Interface mutations in a nanobody designed against an HTH cro/C1-type protein

The binder covered a largely helical surface of its target, an HTH cro/C1-type domain-containing protein from Gammaproteobacteria. Aliphatic and aromatic side chains formed a nonpolar patch there, accompanied by acidic residues and a loop near the N-terminus. All structures were modeled, and every effect on binding is a prediction from those models rather than a measurement.

Target sequence: MEALTGGRLTLGETIQAIRQCDEIKQSDFAKKLGVSKSYLCDLEKNRKEVSLKKAVEFAKILEYSEEFFVQLALEDMFERQGLHFELKVSKAA

Starting nanobody (VHH) sequence: QVQLQESGGGLVQAGGSLRLTCALSERSHRPFAMGWFRQPPGKEREFVASLILPLRGPHYTDSVKGRFTISRDNAENTLYLQMNSLKTEDTAVYYCAAALGYDALSEEDYDYWGQGTQVTVSS

In silico complex, binder last:
Amino acid sequence: MEALTGGRLTLGETIQAIRQCDEIKQSDFAKKLGVSKSYLCDLEKNRKEVSLKKAVEFAKILEYSEEFFVQLALEDMFERQGLHFELKVSKAA
Amino acid sequence: QVQLQESGGGLVQAGGSLRLTCALSERSHRPFAMGWFRQPPGKEREFVASLILPLRGPHYTDSVKGRFTISRDNAENTLYLQMNSLKTEDTAVYYCAAALGYDALSEEDYDYWGQGTQVTVSS
Repeated sequence: MEALTGGRLTLGETIQAIRQCDEIKQSDFAKKLGVSKSYLCDLEKNRKEVSLKKAVEFAKILEYSEEFFVQLALEDMFERQGLHFELKVSKAA
Repeated sequence: QVQLQESGGGLVQAGGSLRLTCALSERSHRPFAMGWFRQPPGKEREFVASLILPLRGPHYTDSVKGRFTISRDNAENTLYLQMNSLKTEDTAVYYCAAALGYDALSEEDYDYWGQGTQVTVSS
């Protein structure tokens, strides 16, 4: 089986990709997310640490999986510590 | 939940072309990755191509590189597979699939599947 190139995405890279794919201006996207443009710029560049509650909020607003966004946020936290874990997140029953 | 509907299959002579379309008809969440699989007669279903949002380029199985092109229209919630220079070994039922995350290498990574569309390539 052929391996995918590019590897893991950060939450910020994922959010930027969503904005670019939807062809939305950064200022309009910041308003959609309920954050400042400067906050969004920092977020997309992975200069802003995102809380798990914020990850859930962003997922809901963007209509993406909450589990996916929370997984990315957690993996980013691990990566900042030099820890390389594969995580699987699911909602409690 | 995501519902997928394939169309565009049919009978074509070797060397010909077909364009498959996969439409999302209903969703609770946007899929992060989409792909095409195919099941040749009497064989297991196999990966053909996938797209993960534009930060990553398209991925193809070796046997279709240079002949097939995967593309996505997010405004129309539609995935395409342009199949050129078709060969008899491309004969299969083609399935569209969607994943909520970005791991999209195998069937186990995909959460939603369409019903399939038959492509038959005659010599």

Residues are numbered sequentially along each chain, without an antibody numbering scheme. All three binding loops of the starting nanobody met the target. In CDR1, R30 formed a salt bridge with target D22, and F32 lay against target T14, Y64 and F68. CDR2 covered target residues including L9, A17, I18 and C21, while CDR3 reached target S65, F68 and the N-terminal region. Each candidate was built from and compared with the working design, the best sequence up to that point.

Candidate 1 carried L105E in CDR3, and predicted binding was essentially unchanged. The leucine had rested against target L4, whereas the glutamate found no lasting partner, and binder L53 lost its contact with target I18. Neither nonpolar contact appeared to contribute much. The starting sequence remained the working design.

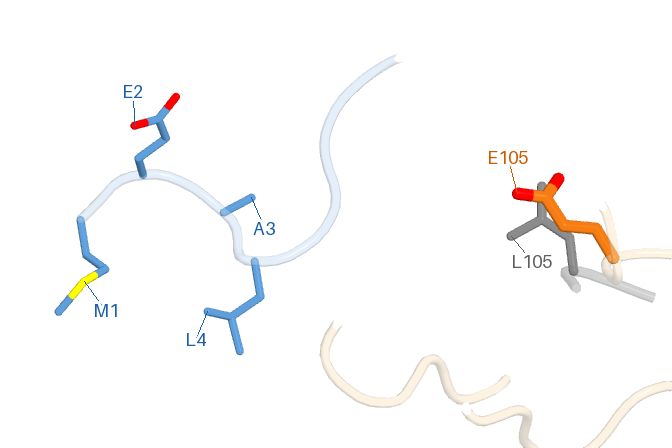
L105E beside target M1, E2, A3 and L4, with the old side chain in gray, the new one in orange and target residues in blue. Throughout, dashed lines are the polar contacts of just the one model drawn; the description keeps to bonds found in a majority of the models.

Candidate 2 introduced Y102D in CDR3, which improved predicted binding. The tyrosine had contacted target R8, L9 and F68 and hydrogen-bonded to the L9 backbone. Aspartate retained only the contacts with L9 and F68. The position may suit a small polar side chain, although the contacts alone did not explain the gain. Y102D was carried forward.

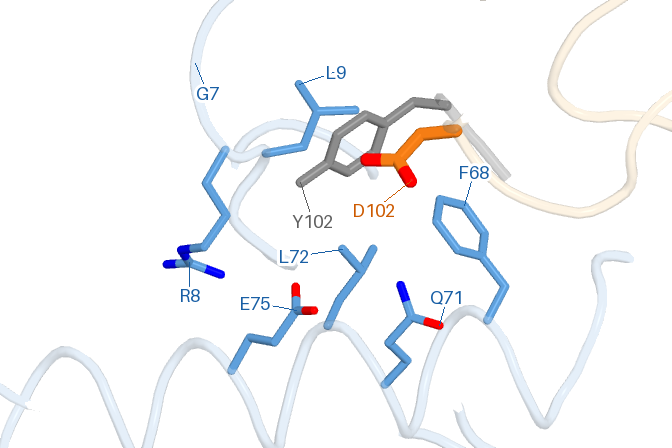
Y102D among target residues including R8, L9 and F68.

Candidate 3 combined R56E in CDR2 with L100Y in CDR3, and predicted binding was reduced. The arginine had touched target G7 and L9 and hydrogen-bonded to the G7 backbone, all of which the glutamate gave up. Tyrosine, like leucine, lay against target S65. The binder also shifted, with L53 leaving target I18 and both L53 and P54 leaving target C21. The effects could not be separated, and neither mutation was kept.

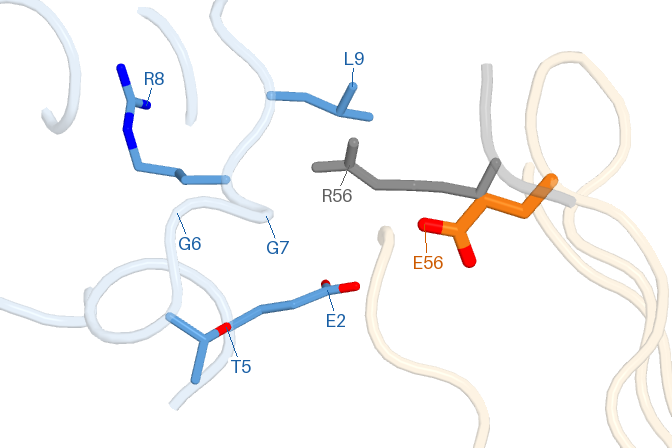
R56E near target G6, G7, R8 and L9.

In candidate 4, R56G in CDR2 was predicted to stabilize the complex. Glycine also gave up the arginine's contacts with target G7 and L9. Binder P54 took over from L53 against target I18, and both lost contact with target C21. The arginine was thus dispensable, and glycine's flexible backbone may have let the loop settle more favorably. R56G joined the working design.

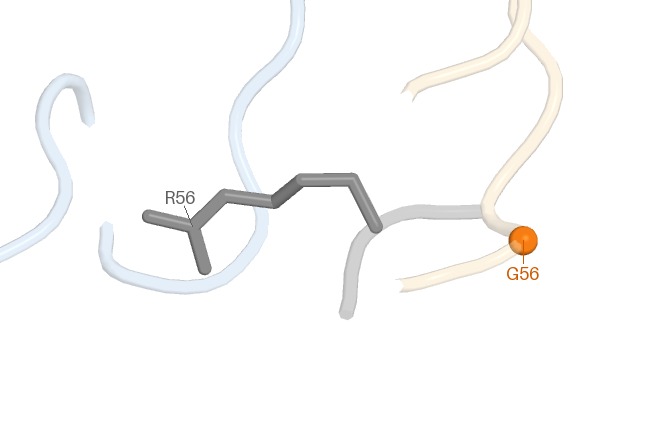
R56G with the old binder overlaid on the new pose and no target residue near enough to be drawn.

Candidate 5 tested the CDR3 reversion D102Y, which reduced predicted binding. The aspartate by then touched only target F68, while tyrosine reached target G7, R8, F68 and L72. However, the pose moved, separating binder F32 from target L9 and binder L55 from target A17. Accommodating the ring may have cost more than its added contacts returned. D102 was retained.

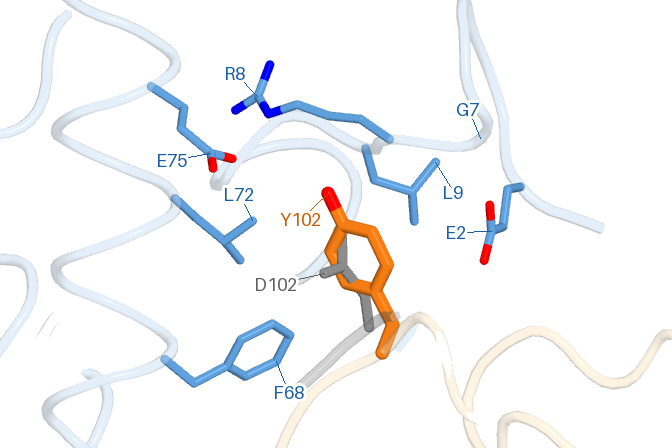
D102Y with target residues including G7, R8, F68 and L72.

With H29I in CDR1, candidate 6 showed no appreciable change in predicted binding. Isoleucine lay against target Y64 and S65 just as histidine had, suggesting that this contact did not require the polar imidazole ring. The working design kept H29.

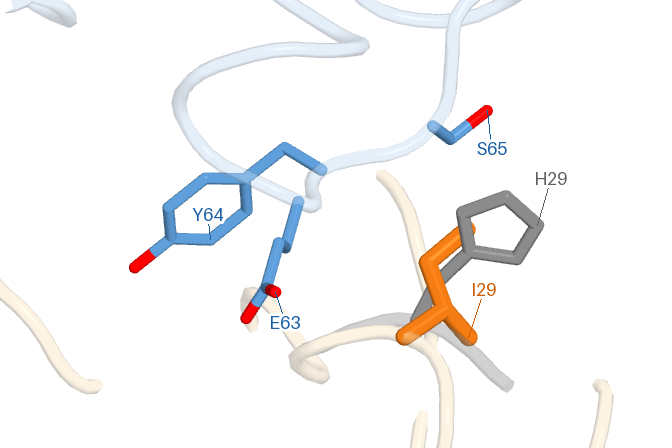
H29I next to target E63, Y64 and S65.

Candidate 7 carried L105G in CDR3 and left predicted binding about the same. In the working design the leucine touched target M1, a contact that disappeared with the side chain. Chain ends are often mobile, which could explain why this contact counted for little. The mutation was not adopted.

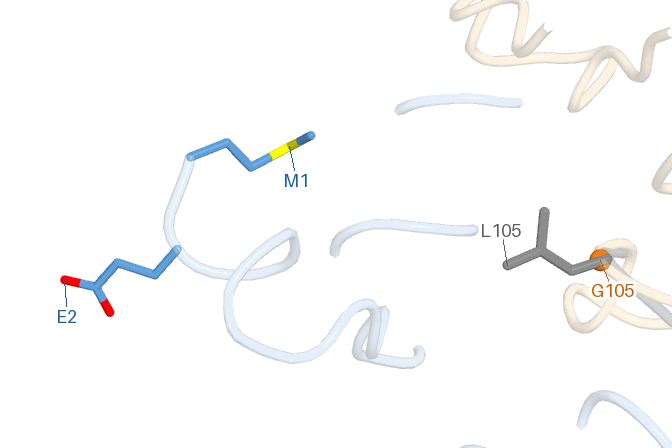
L105G near target M1 and E2.

Candidate 8 placed L105Q at the same site, with a neutral effect on predicted binding. The polar glutamine lost the contact with target M1 and formed no persistent replacement. Together with the glutamate and glycine results, this marked the position as tolerant. L105 stayed in place.

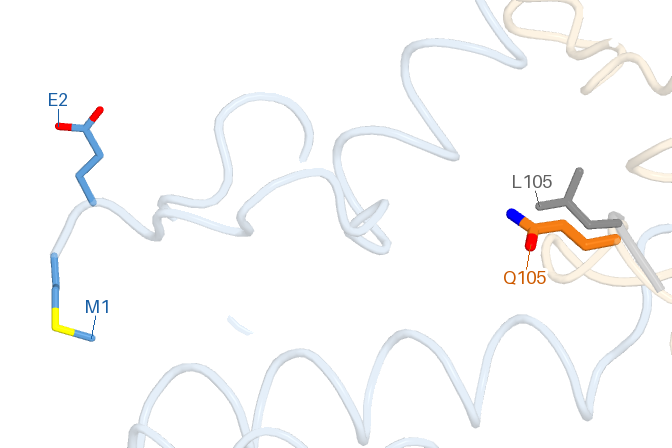
L105Q near target M1 and E2.

In candidate 9, the CDR1 mutation F32M was predicted to destabilize the complex severely. Methionine still met target T14, Y64 and F68 but no longer reached L9. Binder P54 also lost target I18, while binder L53 regained target C21. A flexible thioether probably could not match the fit of a rigid ring beside the target's aromatic residues. F32 was retained.

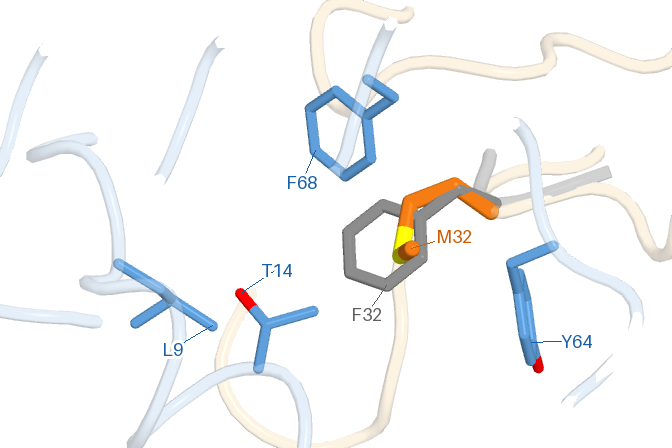
F32M among target L9, T14, Y64 and F68.

Candidate 10 introduced D109L in CDR3, and predicted binding was reduced. The aspartate had made no consistent contact with the target, and leucine only grazed target K88. Direct contacts did not account for the loss, which might reflect a change in loop conformation or charge. The mutation was discarded.

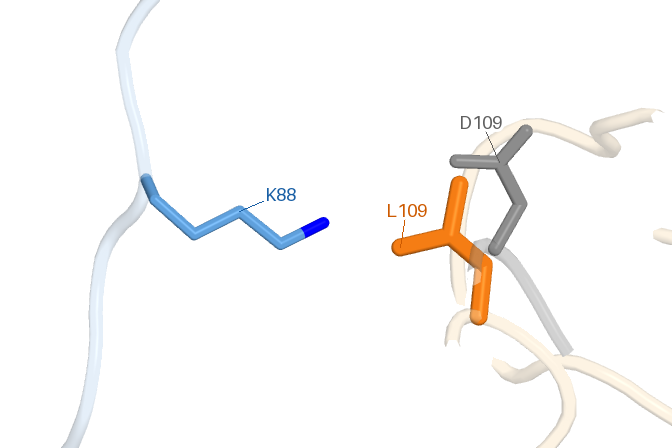
D109L beside target K88.

Candidate 11 carried P54F in CDR2, which greatly reduced predicted binding. Proline had sat against target A17 and I18. Phenylalanine kept these and added target L9, T14 and C21, but binder F32 lost its contact with target Y64. The bulky ring may have disturbed CDR1 packing, or the loop may have depended on proline's rigidity. P54 was kept.

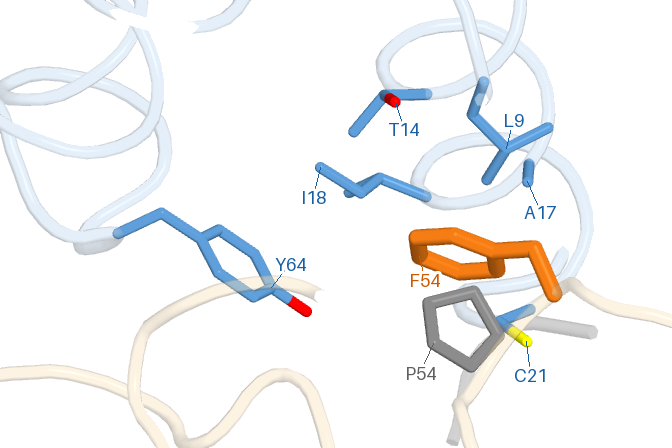
P54F with the old binder overlaid on the new pose, showing target L9, T14, A17, I18, C21 and Y64.

For candidate 12, D102L in CDR3, predicted binding fell sharply. Leucine kept the contact with target F68 and added target L9, from which binder F32 and L55 both withdrew. F32 gained target I18 and F69, and binder P54 lost I18. As with tyrosine, a larger, more hydrophobic residue here appeared to rearrange the neighboring packing unfavorably. The aspartate remained.

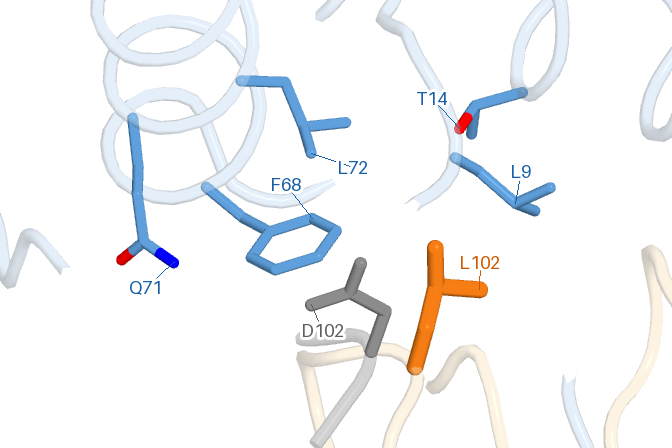
D102L among target L9, T14, F68, Q71 and L72.

Candidate 13 paired L55W in CDR2 with A104L in CDR3 and was predicted to destabilize the complex strongly. Tryptophan preserved the contact with target L9 but lost A17, and binder residue 104 exchanged target M1 for L4. Binder L100 also came away from target S65. Added bulk was a plausible cause, though neither mutation was tested alone. Both were dropped.

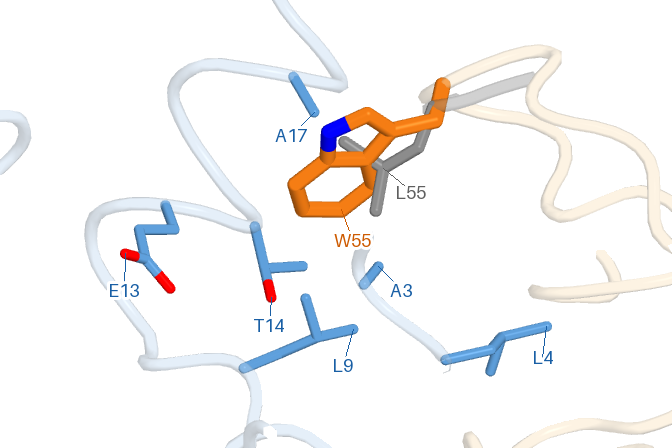
L55W with target residues including L4, L9 and A17.

Candidate 14 introduced D103R in CDR3, and predicted binding was improved. The aspartate had formed a salt bridge with target K88. Arginine instead paired with target E75, lay against E86 and hydrogen-bonded to the L87 backbone, its length and positive charge apparently suiting this acidic region. Binder D102 gained a hydrogen bond to target Q71, although it also approached the like-charged E75, and binder F32 lost target L9. D103R entered the working design.

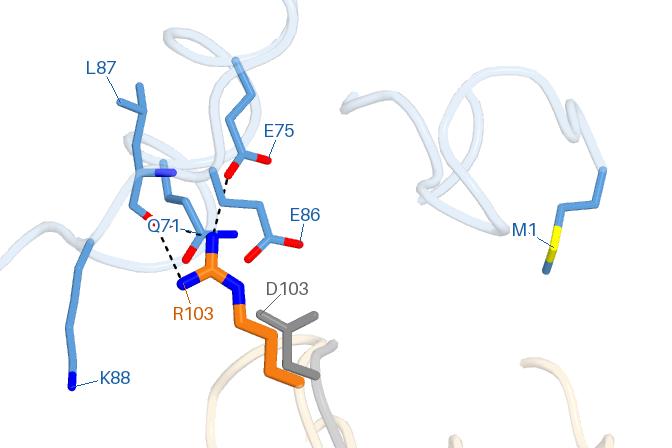
D103R with target residues including E75, E86, L87 and K88.

In candidate 15, F32M in CDR1 and L55Q in CDR2 together reduced predicted binding substantially. Methionine held target Y64 and F68 but lost T14, and glutamine gave up the leucine's contacts with target L9 and A17. Binder D102 moved away from target Q71 and E75. F32M alone had already been very costly, so the share of L55Q was uncertain. Neither was retained.

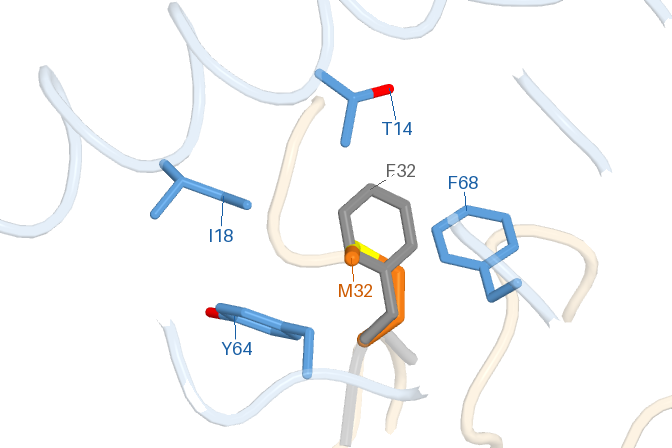
F32M among target T14, I18, Y64 and F68.

Candidate 16 carried R30F in CDR1, which was predicted to destabilize the complex greatly. Arginine had supplied the salt bridge to target D22, a backbone hydrogen bond with E63, a hydrogen bond to Y64 and packing against both. The variant could not be placed reliably, so its contacts were unknown. Phenylalanine cannot form the ion pair, which likely helped anchor the loop. R30 was kept.

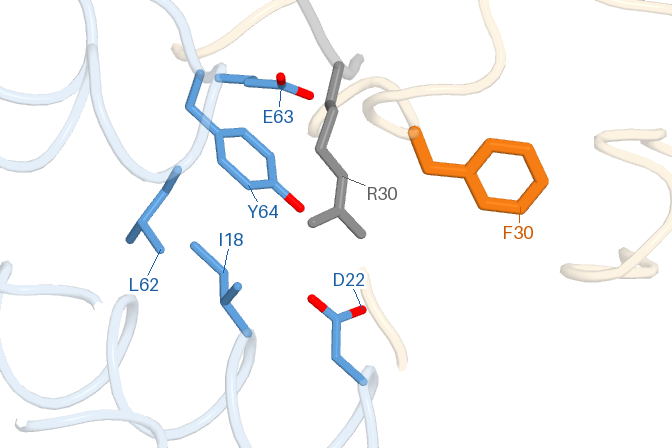
R30F overlaid on the earlier design's pose, with target I18, D22, L62, E63 and Y64.

With L100F in CDR3, candidate 17 showed a large reduction in predicted binding. Both side chains touched target S65, but in the variant binder D102 lost its hydrogen bond to target Q71 and its proximity to E75. The ring may have displaced the loop, a reading compatible with the earlier candidate containing L100Y. The working design kept leucine.

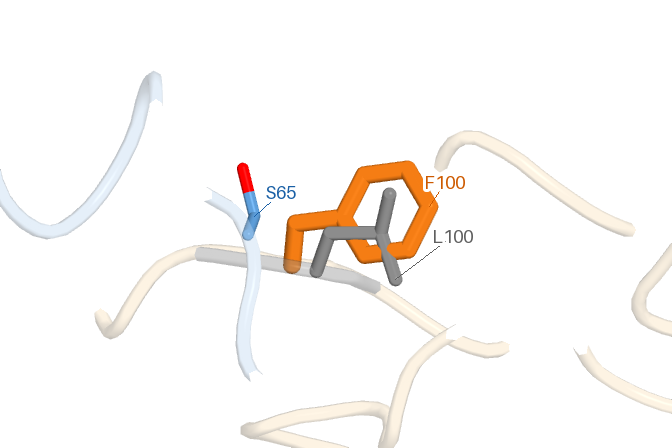
L100F beside target S65.

Candidate 18 combined P31G in CDR1 with R103S in CDR3, and predicted binding was greatly reduced. Proline had only brushed target Y64, whereas arginine had engaged target E75, E86 and L87. No dependable binding arrangement emerged for the variant. A looser CDR1, the missing positive charge or both could have been responsible, and the pair was discarded.

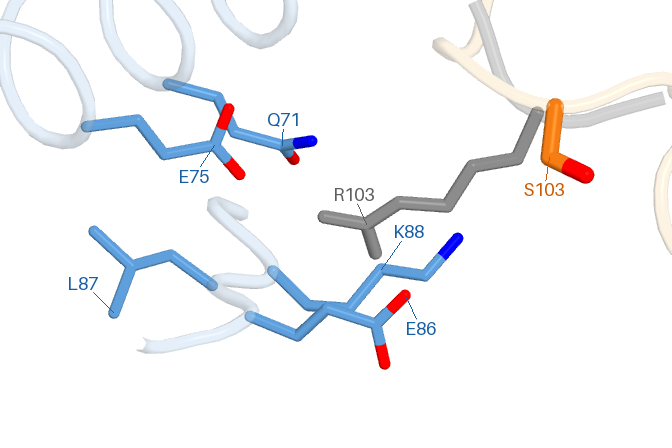
R103S with target Q71, E75, E86, L87 and K88.

Candidate 19 carried L55T and G57E, both in CDR2, and was predicted to stabilize the complex. The smaller, more polar threonine only skimmed target L9 and A17, against which leucine had packed. Glutamate lightly touched target G6, where glycine had made no lasting contact. These marginal contacts did not explain the gain, and neither mutation could be credited alone. Both were adopted.

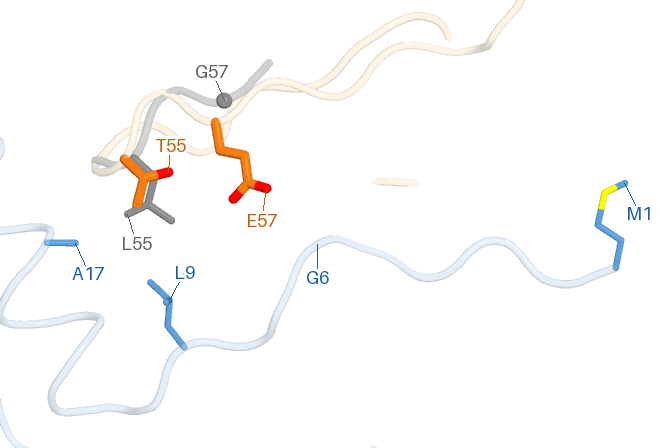
L55T and G57E near target M1, G6, L9 and A17.

Candidate 19 was the best design overall. It differed from the start by L55T, R56G, G57E, Y102D and D103R, and its predicted binding was greatly improved, with a confidently modeled interface.

Final nanobody sequence: QVQLQESGGGLVQAGGSLRLTCALSERSHRPFAMGWFRQPPGKEREFVASLILPTGEPHYTDSVKGRFTISRDNAENTLYLQMNSLKTEDTAVYYCAAALGDRALSEEDYDYWGQGTQVTVSS

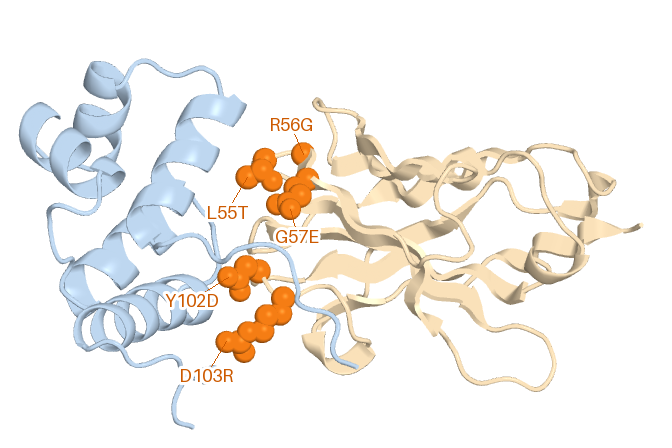
The whole final complex, with the target in pale blue, the binder in pale orange and side chains that differ from the start as orange spheres.

Against this target, the predictions favored a binder with an arginine at each of two acidic sites, R30 at target D22 and R103 at target E75. On the nonpolar surface they favored aromatic F32 against target T14, Y64 and F68, and compact P54 against target A17 and I18. In CDR3 they preferred leucine at 100, beside target S65, and a small acidic residue at 102, beside target F68 and Q71. CDR2 did best with glycine at 56 and with T55 and E57 as a pair. Binder position 105 tolerated varied side chains, and position 29 accepted isoleucine.

The predictions argued against removing the charge of binder R30 or the ring of F32, replacing D109 with leucine, or placing larger hydrophobic residues at binder positions 54, 100 and 102. At 54 and 102, such residues touched more of the target yet lowered predicted binding, so preserving the fit of neighboring residues appeared to matter more than adding contacts.